# Mutating a minibinder against an HNH endonuclease

The starting design is a 65-residue minibinder that lays three strands against an HNH endonuclease from Actinomycetes. The target sequence may represent just one domain.

Starting design: DPTASLVIRKRVDGDRATLRVSFMARKGGETLLIMIRIELAREEADRVIAALRRAFREFERRFRQ

Target: MHTVLYCSPNGLVYETRAYTKADIDQLVQTQGLHCLSSADRQFDFWFSASPRKCQRQTNTIATELLMATTNFSARTVPLLRGCVVIATHDSDGDLDGLSWQQLDLLAAKNRAITNRHARVLARRIARDARKQRPEADRIAARPAPAAPAQLASTQ

The two are predicted to dock like this:
């Protein structure tokens, strides 16, 4: 069993255990995994390649950690969605567990995120959420085109 | 030697506040890390911070025994 970090989309990050990548599939609740690694290659961020509709919520804390551990800027970091698992790998590239030094480094990176970077990223996330909401609102707000025309034609 | 820390960062934006909480404890080669991002009403932030610090003081007291 390997120590990994589970990042919920509601803003909670905590340790859990995984033996294989199949356990990561279950934690992420996915039909396929993508992975992005930190700039120093210590941290692997596992997330859904094709998140279900209800799992497309941006995972803000995981995205902040990805920004803090990579060379991505607050403007360029990919927005991670749904459940995210943070792990490491051994020299063969196989799933491995996070050490206490790696956990301490992640906590330090989280503390070092500046208010400026967090605000830029928050604005990106809010803009992305508004894009999704206007499309949903447009669809929901459309008059039922058959209903008004059908009422007129049948009466 | 057992160690534990709680760090809370607050950011205020108008009527809203964001708390970034990091809790870490290490004892006997075992480590526990919890990080939380909380968005809440600005006027609730200090109450939540105080509650988190009280809970940490109680934890720390038992953790070092």
């Amino acid at each position: 069993m390997h120590t990994v970090l589970y990042c919920s989309p509601n803003g909670l990050v905590y340790e859990t255990r995984a033996y294989t990548k199949a356990d990561i599939d279950q934690l992420v609740q996915t039909q396929g995994l993508h992975c992005l690694s930190s700039a120093d290659r210590q941290f692997d961020f596992w997330f859904s390649a094709s998140p279900r509709k209800c799992q497309r919520q941006t995972n803000t804390i995981a995205t902040e950690l990805l920004m803090a551990t990579t060379n991505f800027s607050a403007r360029t970091v990919p927005l991670l969605r749904g459940c995210v698992v943070i792990a490491t790998h051994d020299s063969d590239g196989d799933l491995d567990g996070l050490s206490w030094q790696q956990l301490d480094l992640l906590a330090a990176k989280n503390r070092a995120i500046t208010n400026r970077h967090a605000r830029v990223l928050a604005r990106r996330i809010a803009r992305d959420a508004r894009k999704q909401r206007p499309e949903a609102d447009r669809i929901a707000a459309r008059p039922a085109p058959a209903a008004p025309a059908q009422l007129a034609s049948t009466q | 030697d057992p160690t534990a820390s709680l760090v809370i960062r607050k950011r205020v934006d108008g009527d809203r506040a964001t708390l970034r909480v990091s809790f870490m404890a290490r004892k006997g080669g075992e480590t526990l890390l919890i990080m939380i991002r909380i968005e809440l009403a600005r006027e609730e932030a200090d109450r939540v911070i105080a509650a988190l610090r009280r809970a940490f003081r109680e934890f720390e007291r038992r953790f070092r025994q």

The binder's third strand pairs with a target strand, through backbone hydrogen bonds to the target's Gly11 and Val13. Its first two strands lie across the target's helices, from Trp100 to Arg119, and its arginines at 20 and 37 form salt bridges with the target's Glu64.

All structures and binding effects here are computed, and none of these binders has been made or tested. Each variant carries mutations in the binder and is compared with the reference, the best design up to that point.

## Arg26Lys and Ile36Leu

Q: What do Arg26Lys in the second strand and Ile36Leu in the third do?

A: The modelled interface improves, and this variant becomes the reference. Both side chains keep their target partners, Trp100 for the lysine and Leu12 for the leucine. Nearby, binder Met24 trades the target's Leu103 for Trp100 and Ala107. A subtle repacking may explain the gain, but neither mutation can be credited alone.

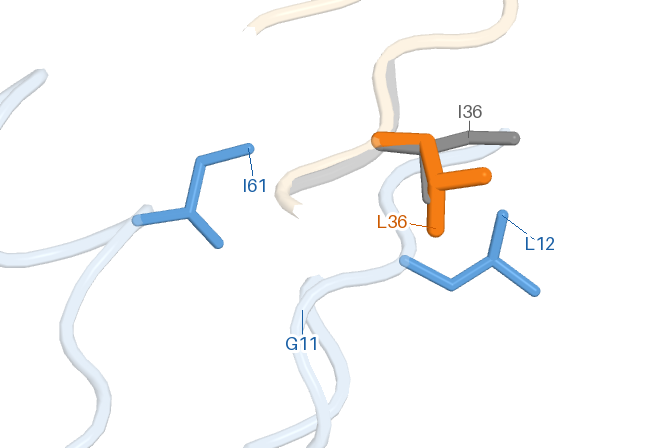
Ile36Leu beside target Gly11, Leu12 and Ile61, with the old side chain gray, the new one orange and target residues blue. Each close-up shows one of several predicted models, with close polar atoms joined by dashes; some don't hold up in repeat predictions, and the text doesn't count them.

## Leu33Tyr and Met35Glu

Q: How does the third strand take Leu33Tyr with Met35Glu?

A: The modelled interface deteriorates sharply, and no pose can be assigned reliably. In the reference, binder Leu33 rests against the target's Leu5 and Leu103, and binder Met35 against its Val13 and Asn110. Burying a hydroxyl or a charge on this largely hydrophobic surface is probably costly.

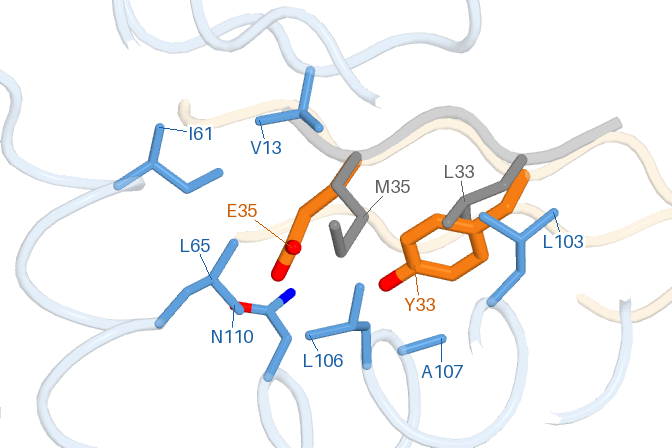
Leu33Tyr and Met35Glu, laid onto the earlier design's pose, near target Val13, Leu65, Leu103 and Ala107.

## Arg11Lys and Ala25Phe

Q: What follows from Arg11Lys in the first strand and Ala25Phe in the second?

A: The variant is predicted to bind much more weakly. Lysine keeps the target's Asn115 but loses its Arg119, while phenylalanine, like alanine, only grazes the target's Trp100. Binder Arg20 and Ser22 also lose hydrogen bonds to the target's Asn110, suggesting a wider shift.

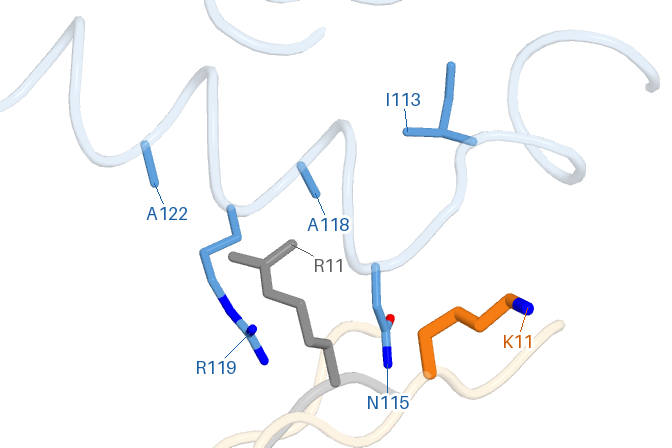
Arg11Lys near target Ile113, Asn115 and Arg119.

## Val7Arg and Asp13Asn

Q: What happens when the first strand receives Val7Arg and Asp13Asn?

A: Predicted binding tightens, making this the new reference. Position 7 still lies against the target's Arg111, now with a like charge, and position 13 gives up its salt bridge to the target's Arg119. Neither looks favorable, but binder Arg11 moves clear of that same Arg119 and hydrogen-bonds to the backbone of the target's Ile113, which may compensate.

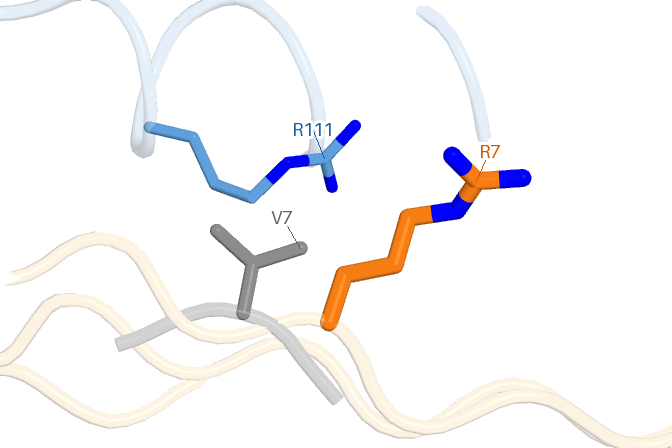
Val7Arg beside target Arg111.

## Arg20Asn and Lys26Tyr

Q: How does the second strand respond to Arg20Asn with Lys26Tyr?

A: The modelled interface deteriorates severely, leaving the binder's placement uncertain. Binder Arg20 normally forms a salt bridge with the target's Glu64 and a hydrogen bond with its Asn110. Short, neutral asparagine is unlikely to do both, although the tyrosine, replacing a lysine against the target's Trp100, may share the blame.

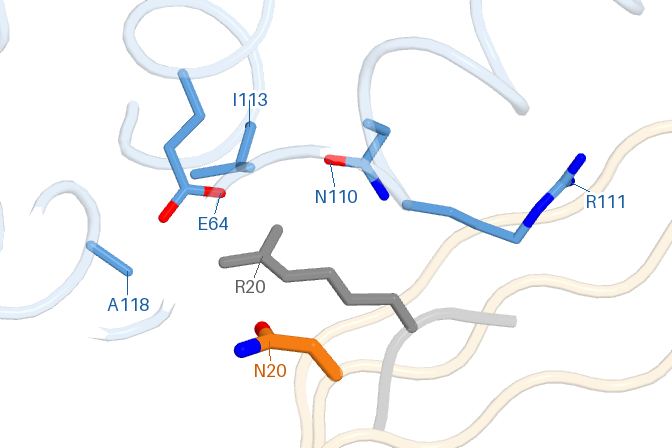
Arg20Asn near target Glu64, Asn110 and Ile113.

## Asn13Asp

Q: What does reverting position 13 with Asn13Asp do?

A: Predicted binding is essentially unchanged, and the reference keeps asparagine. Aspartate restores the salt bridge to the target's Arg119, which evidently adds little. This points to Val7Arg as the source of the earlier gain.

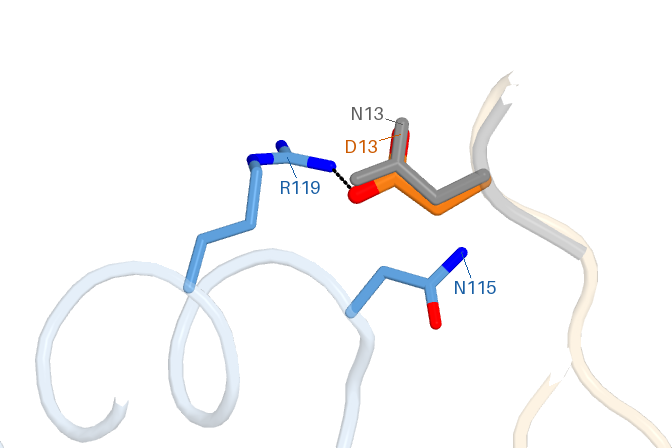
Asn13Asp beside target Asn115 and Arg119.

## Arg9Tyr and Ile34Thr

Q: What comes of Arg9Tyr in the first strand with Ile34Thr in the third?

A: A large drop in binding strength is predicted. Tyrosine only brushes the target's Arg111, against which the arginine rested, and binder Val12 loses its backbone hydrogen bond to the target's Asn115. Position 34 stays marginal either way, so the visible damage lies mostly along the first strand.

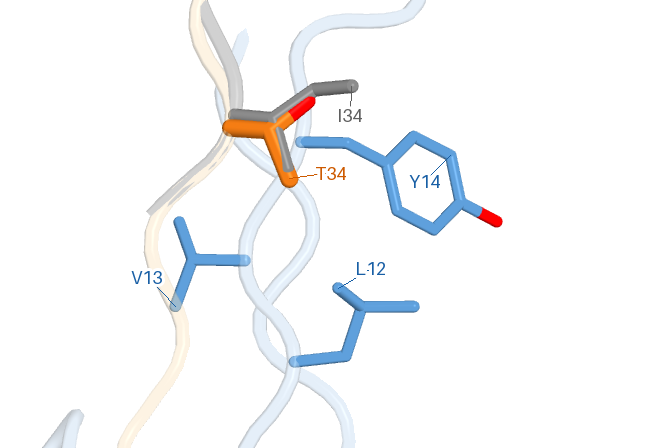
Ile34Thr near target Leu12, Val13 and Tyr14.

## Arg11Leu and Leu36Lys

Q: How does Arg11Leu fare alongside Leu36Lys?

A: The variant is predicted to bind more weakly. Leucine at 11 cannot donate arginine's hydrogen bond to the backbone of the target's Ile113, and retains only its Asn115. Lysine at 36 still meets the target's Leu12 and adds a hydrogen bond to its Asn10 backbone, apparently too little to compensate.

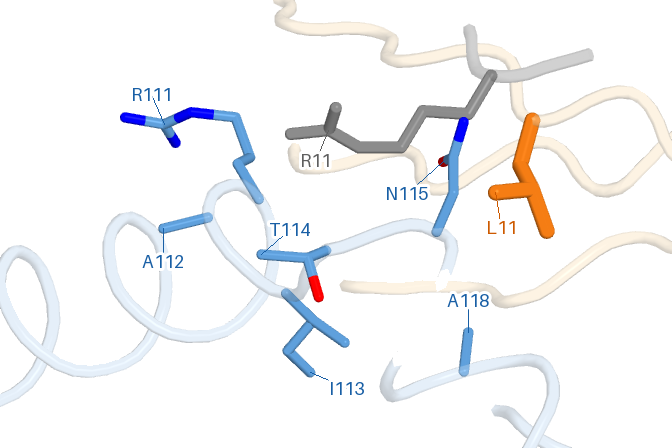
Arg11Leu near target Ile113, Thr114 and Asn115.

## Leu33Phe

Q: What does Leu33Phe do on its own in the third strand?

A: The modelled interface improves, and phenylalanine joins the reference. The ring keeps leucine's contacts with the target's Leu5 and Leu103 and also reaches its Ala107, while the backbone still pairs with its Glu15. Binder Met35 now touches the target's Leu65, and binder Thr3 its Trp100. A larger nonpolar group probably fills this patch better, so ring size alone is unlikely to explain the earlier tyrosine result.

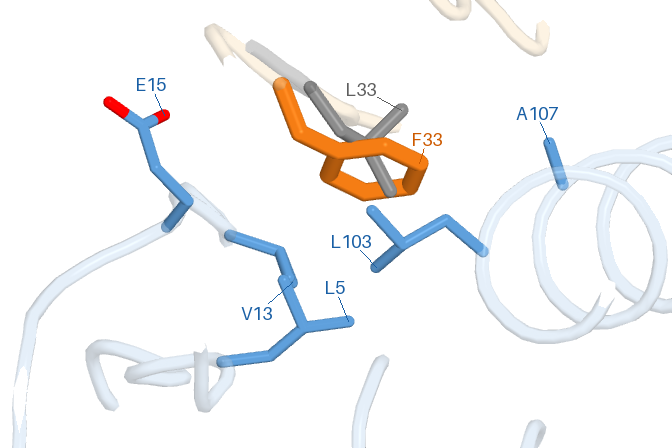
Leu33Phe among target Leu5, Val13, Glu15, Leu103 and Ala107.

## Gly29Trp

Q: What is the effect of Gly29Trp in a binder loop?

A: The modelled interface holds steady, and the mutation is not kept. Neither residue makes a lasting contact with the target, so the large ring appears to have nothing to grip.

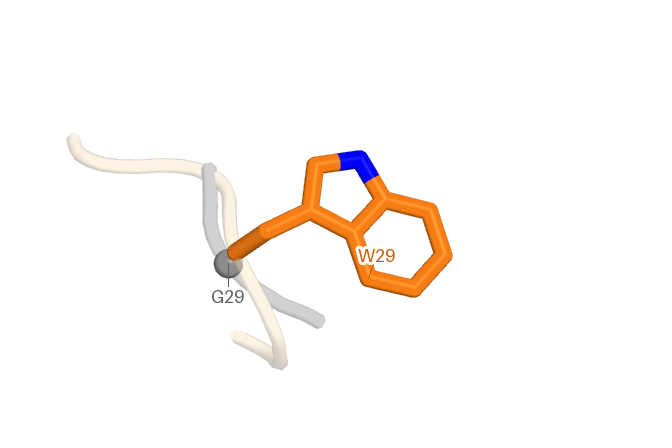
Gly29Trp, with no target residue close enough to be drawn.

## Arg11Lys and Arg37Gln

Q: What happens when Arg11Lys is paired with Arg37Gln in the third strand?

A: Much weaker binding is predicted. Lysine lacks arginine's branched guanidinium group and loses the hydrogen bonds to the backbone of the target's Arg111 and Ile113. Neutral glutamine gives up the salt bridge to the target's Glu64. Either loss could matter, and a new salt bridge from binder Arg7 to the target's Asp104 does not rescue the variant.

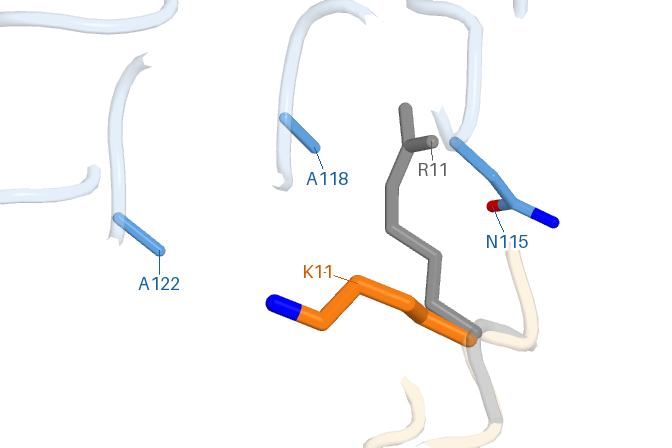
Arg11Lys near target Asn115, Ala118 and Ala122, with the old binder laid onto the new pose.

## Glu30Ala and Leu32Thr

Q: What do Glu30Ala and Leu32Thr change at the start of the third strand?

A: Predicted binding stays about level, so the reference stands. Alanine drops a faint contact with the target's Arg17, and threonine, like leucine, only skims its Glu15. Both side chains seem peripheral.

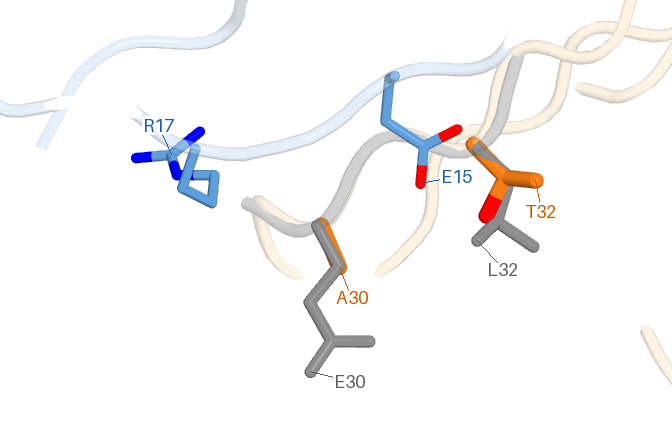
Glu30Ala and Leu32Thr near target Glu15 and Arg17.

## Arg9Lys and Arg37Ile

Q: How does the design respond to Arg9Lys with Arg37Ile?

A: The modelled interface deteriorates greatly, with no dependable pose. Isoleucine, like glutamine, cannot supply a positive charge to the target's Glu64, a plausible common cause. The lysine may contribute too, since it replaces an arginine resting on the target's Arg111.

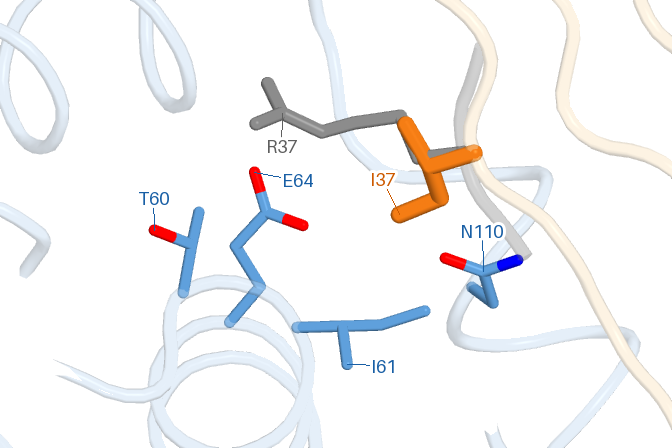
Arg37Ile, laid onto the earlier design's pose, near target Thr60, Ile61 and Glu64.

## Arg9Asp and Leu36Asp

Q: What results from introducing two acids, Arg9Asp and Leu36Asp?

A: Predicted binding weakens. Aspartate at 9 still touches the target's Arg111 but forms no salt bridge, while aspartate at 36 sets a charge against its nonpolar Leu12. That mismatch may be costly, as may binder Arg11 losing the target's Thr114.

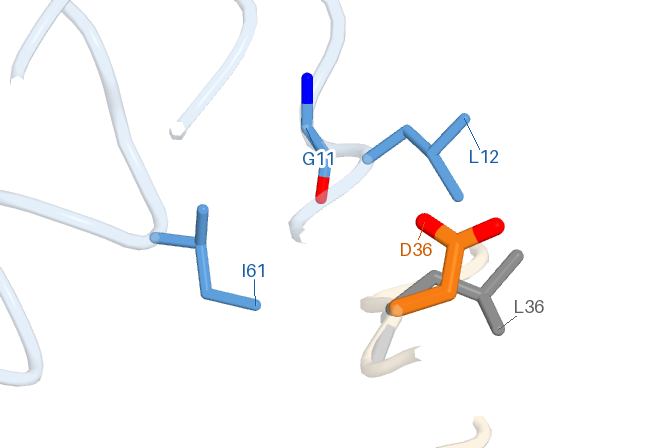
Leu36Asp near target Gly11, Leu12 and Ile61.

## Arg11Ile and Ser22Pro

Q: What do Arg11Ile and the second-strand mutation Ser22Pro do together?

A: This variant is predicted to bind far more weakly. Isoleucine, like the other replacements at 11, keeps only the target's Asn115. Proline touches the target's Ala107 but loses serine's hydrogen bond to its Arg111. Having no backbone NH, proline may also distort the binder's sheet.

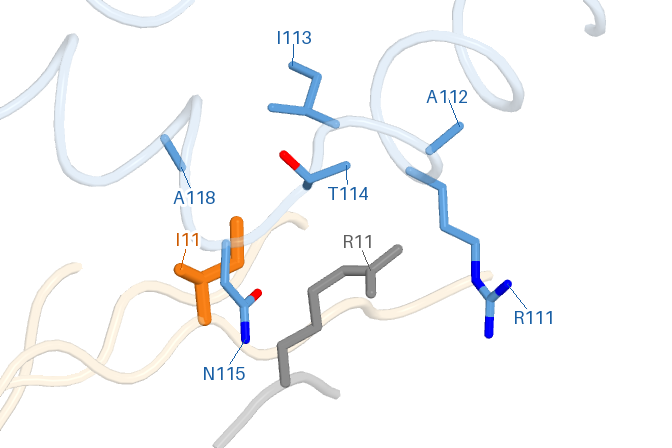
Arg11Ile near target Arg111, Ile113, Thr114 and Asn115.

## Arg20Leu and Leu36Phe

Q: What follows from Arg20Leu with Leu36Phe?

A: The modelled interface deteriorates. Leucine at 20 loses both the salt bridge to the target's Glu64 and the hydrogen bond to its Asn110, while phenylalanine at 36 makes only glancing contact. Together with the asparagine variant, this suggests that position 20 needs length and positive charge.

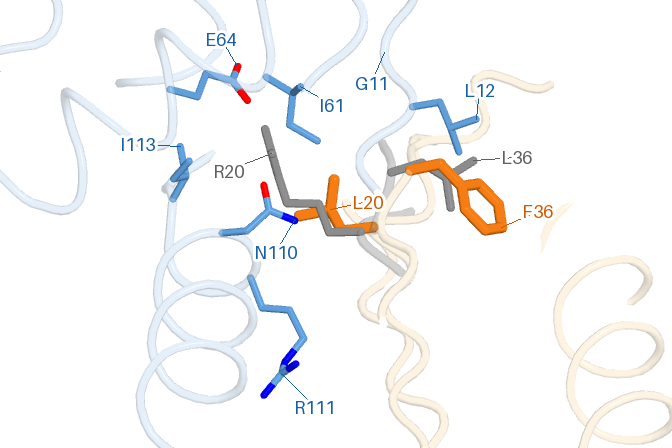
Arg20Leu and Leu36Phe near target Leu12, Glu64, Asn110 and Ile113.

## Arg7Val and Leu36Ile

Q: What happens when Arg7Val and Leu36Ile restore two starting residues?

A: The variant is predicted to bind more weakly. Valine still meets the target's Arg111, isoleucine sits loosely by its Leu12, and binder Thr3 loses its contact with the target's Trp100. These small shifts explain little, but the result fits the earlier evidence for arginine at 7.

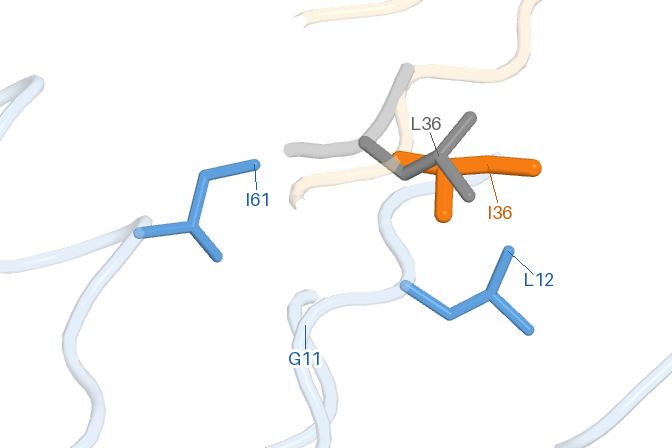
Leu36Ile near target Gly11, Leu12 and Ile61.

## Ile34Val

Q: What does Ile34Val do in the third strand?

A: The modelled interface is much the same, and isoleucine stays. Both residues are branched, suit a strand and only graze the target's Leu12 and Val13, so the missing carbon appears unimportant.

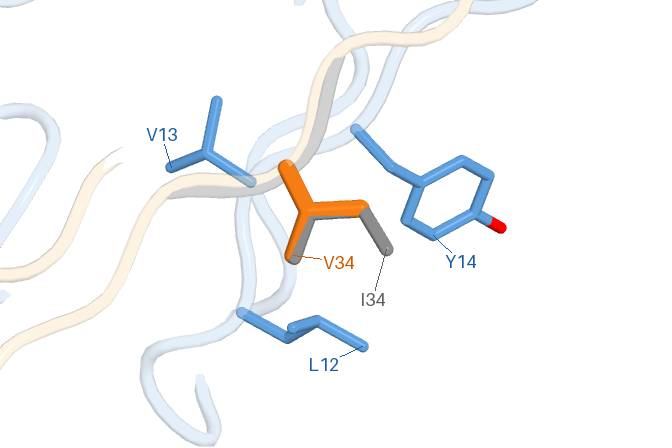
Ile34Val near target Leu12, Val13 and Tyr14.

## The final design

The best design carries Val7Arg, Asp13Asn, Arg26Lys, Leu33Phe and Ile36Leu. Its interface is modelled with confidence, and it is predicted to bind far more tightly than the starting design.

Final design: DPTASLRIRKRVNGDRATLRVSFMAKKGGETLFIMLRIELAREEADRVIAALRRAFREFERRFRQ

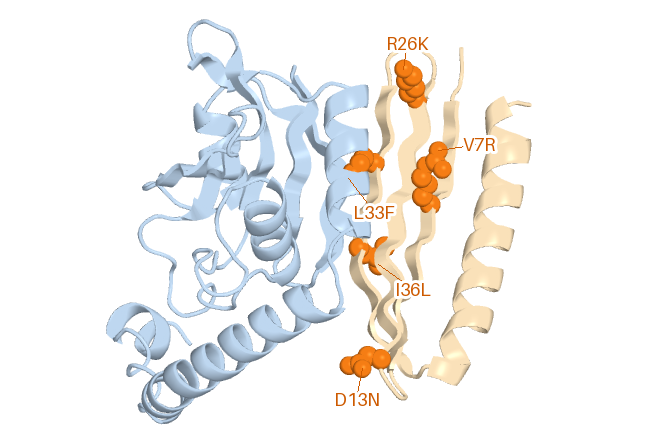
The whole final complex, with the target pale blue, the binder pale orange and side chains that differ from the start as orange spheres.

## What this target wants from a binder

The predictions favor a strand that pairs with the target's Val13 and Glu15 and presents large nonpolar side chains. Phenylalanine at binder position 33 is the clearest case, covering the target's Leu5, Leu103 and Ala107, with methionine at 35 beside it. Binder Met24, Lys26, Thr3 and Thr31 gather around the target's Trp100.

They also favor arginines at binder positions 20 and 37 for the target's Glu64, at 11 for the backbone around its Ile113, and at 7 and 9 along its Arg111. Apart from position 7, that evidence comes only from paired mutations, so individual contributions remain uncertain.

The models argue against replacing these arginines, even with lysine at 9 or 11, and, just as tentatively, against polar groups at 33 and 35, an acid at 36 or proline at 22. The changes tried at binder positions 13, 29, 30 and 32, and valine at 34, make little predicted difference.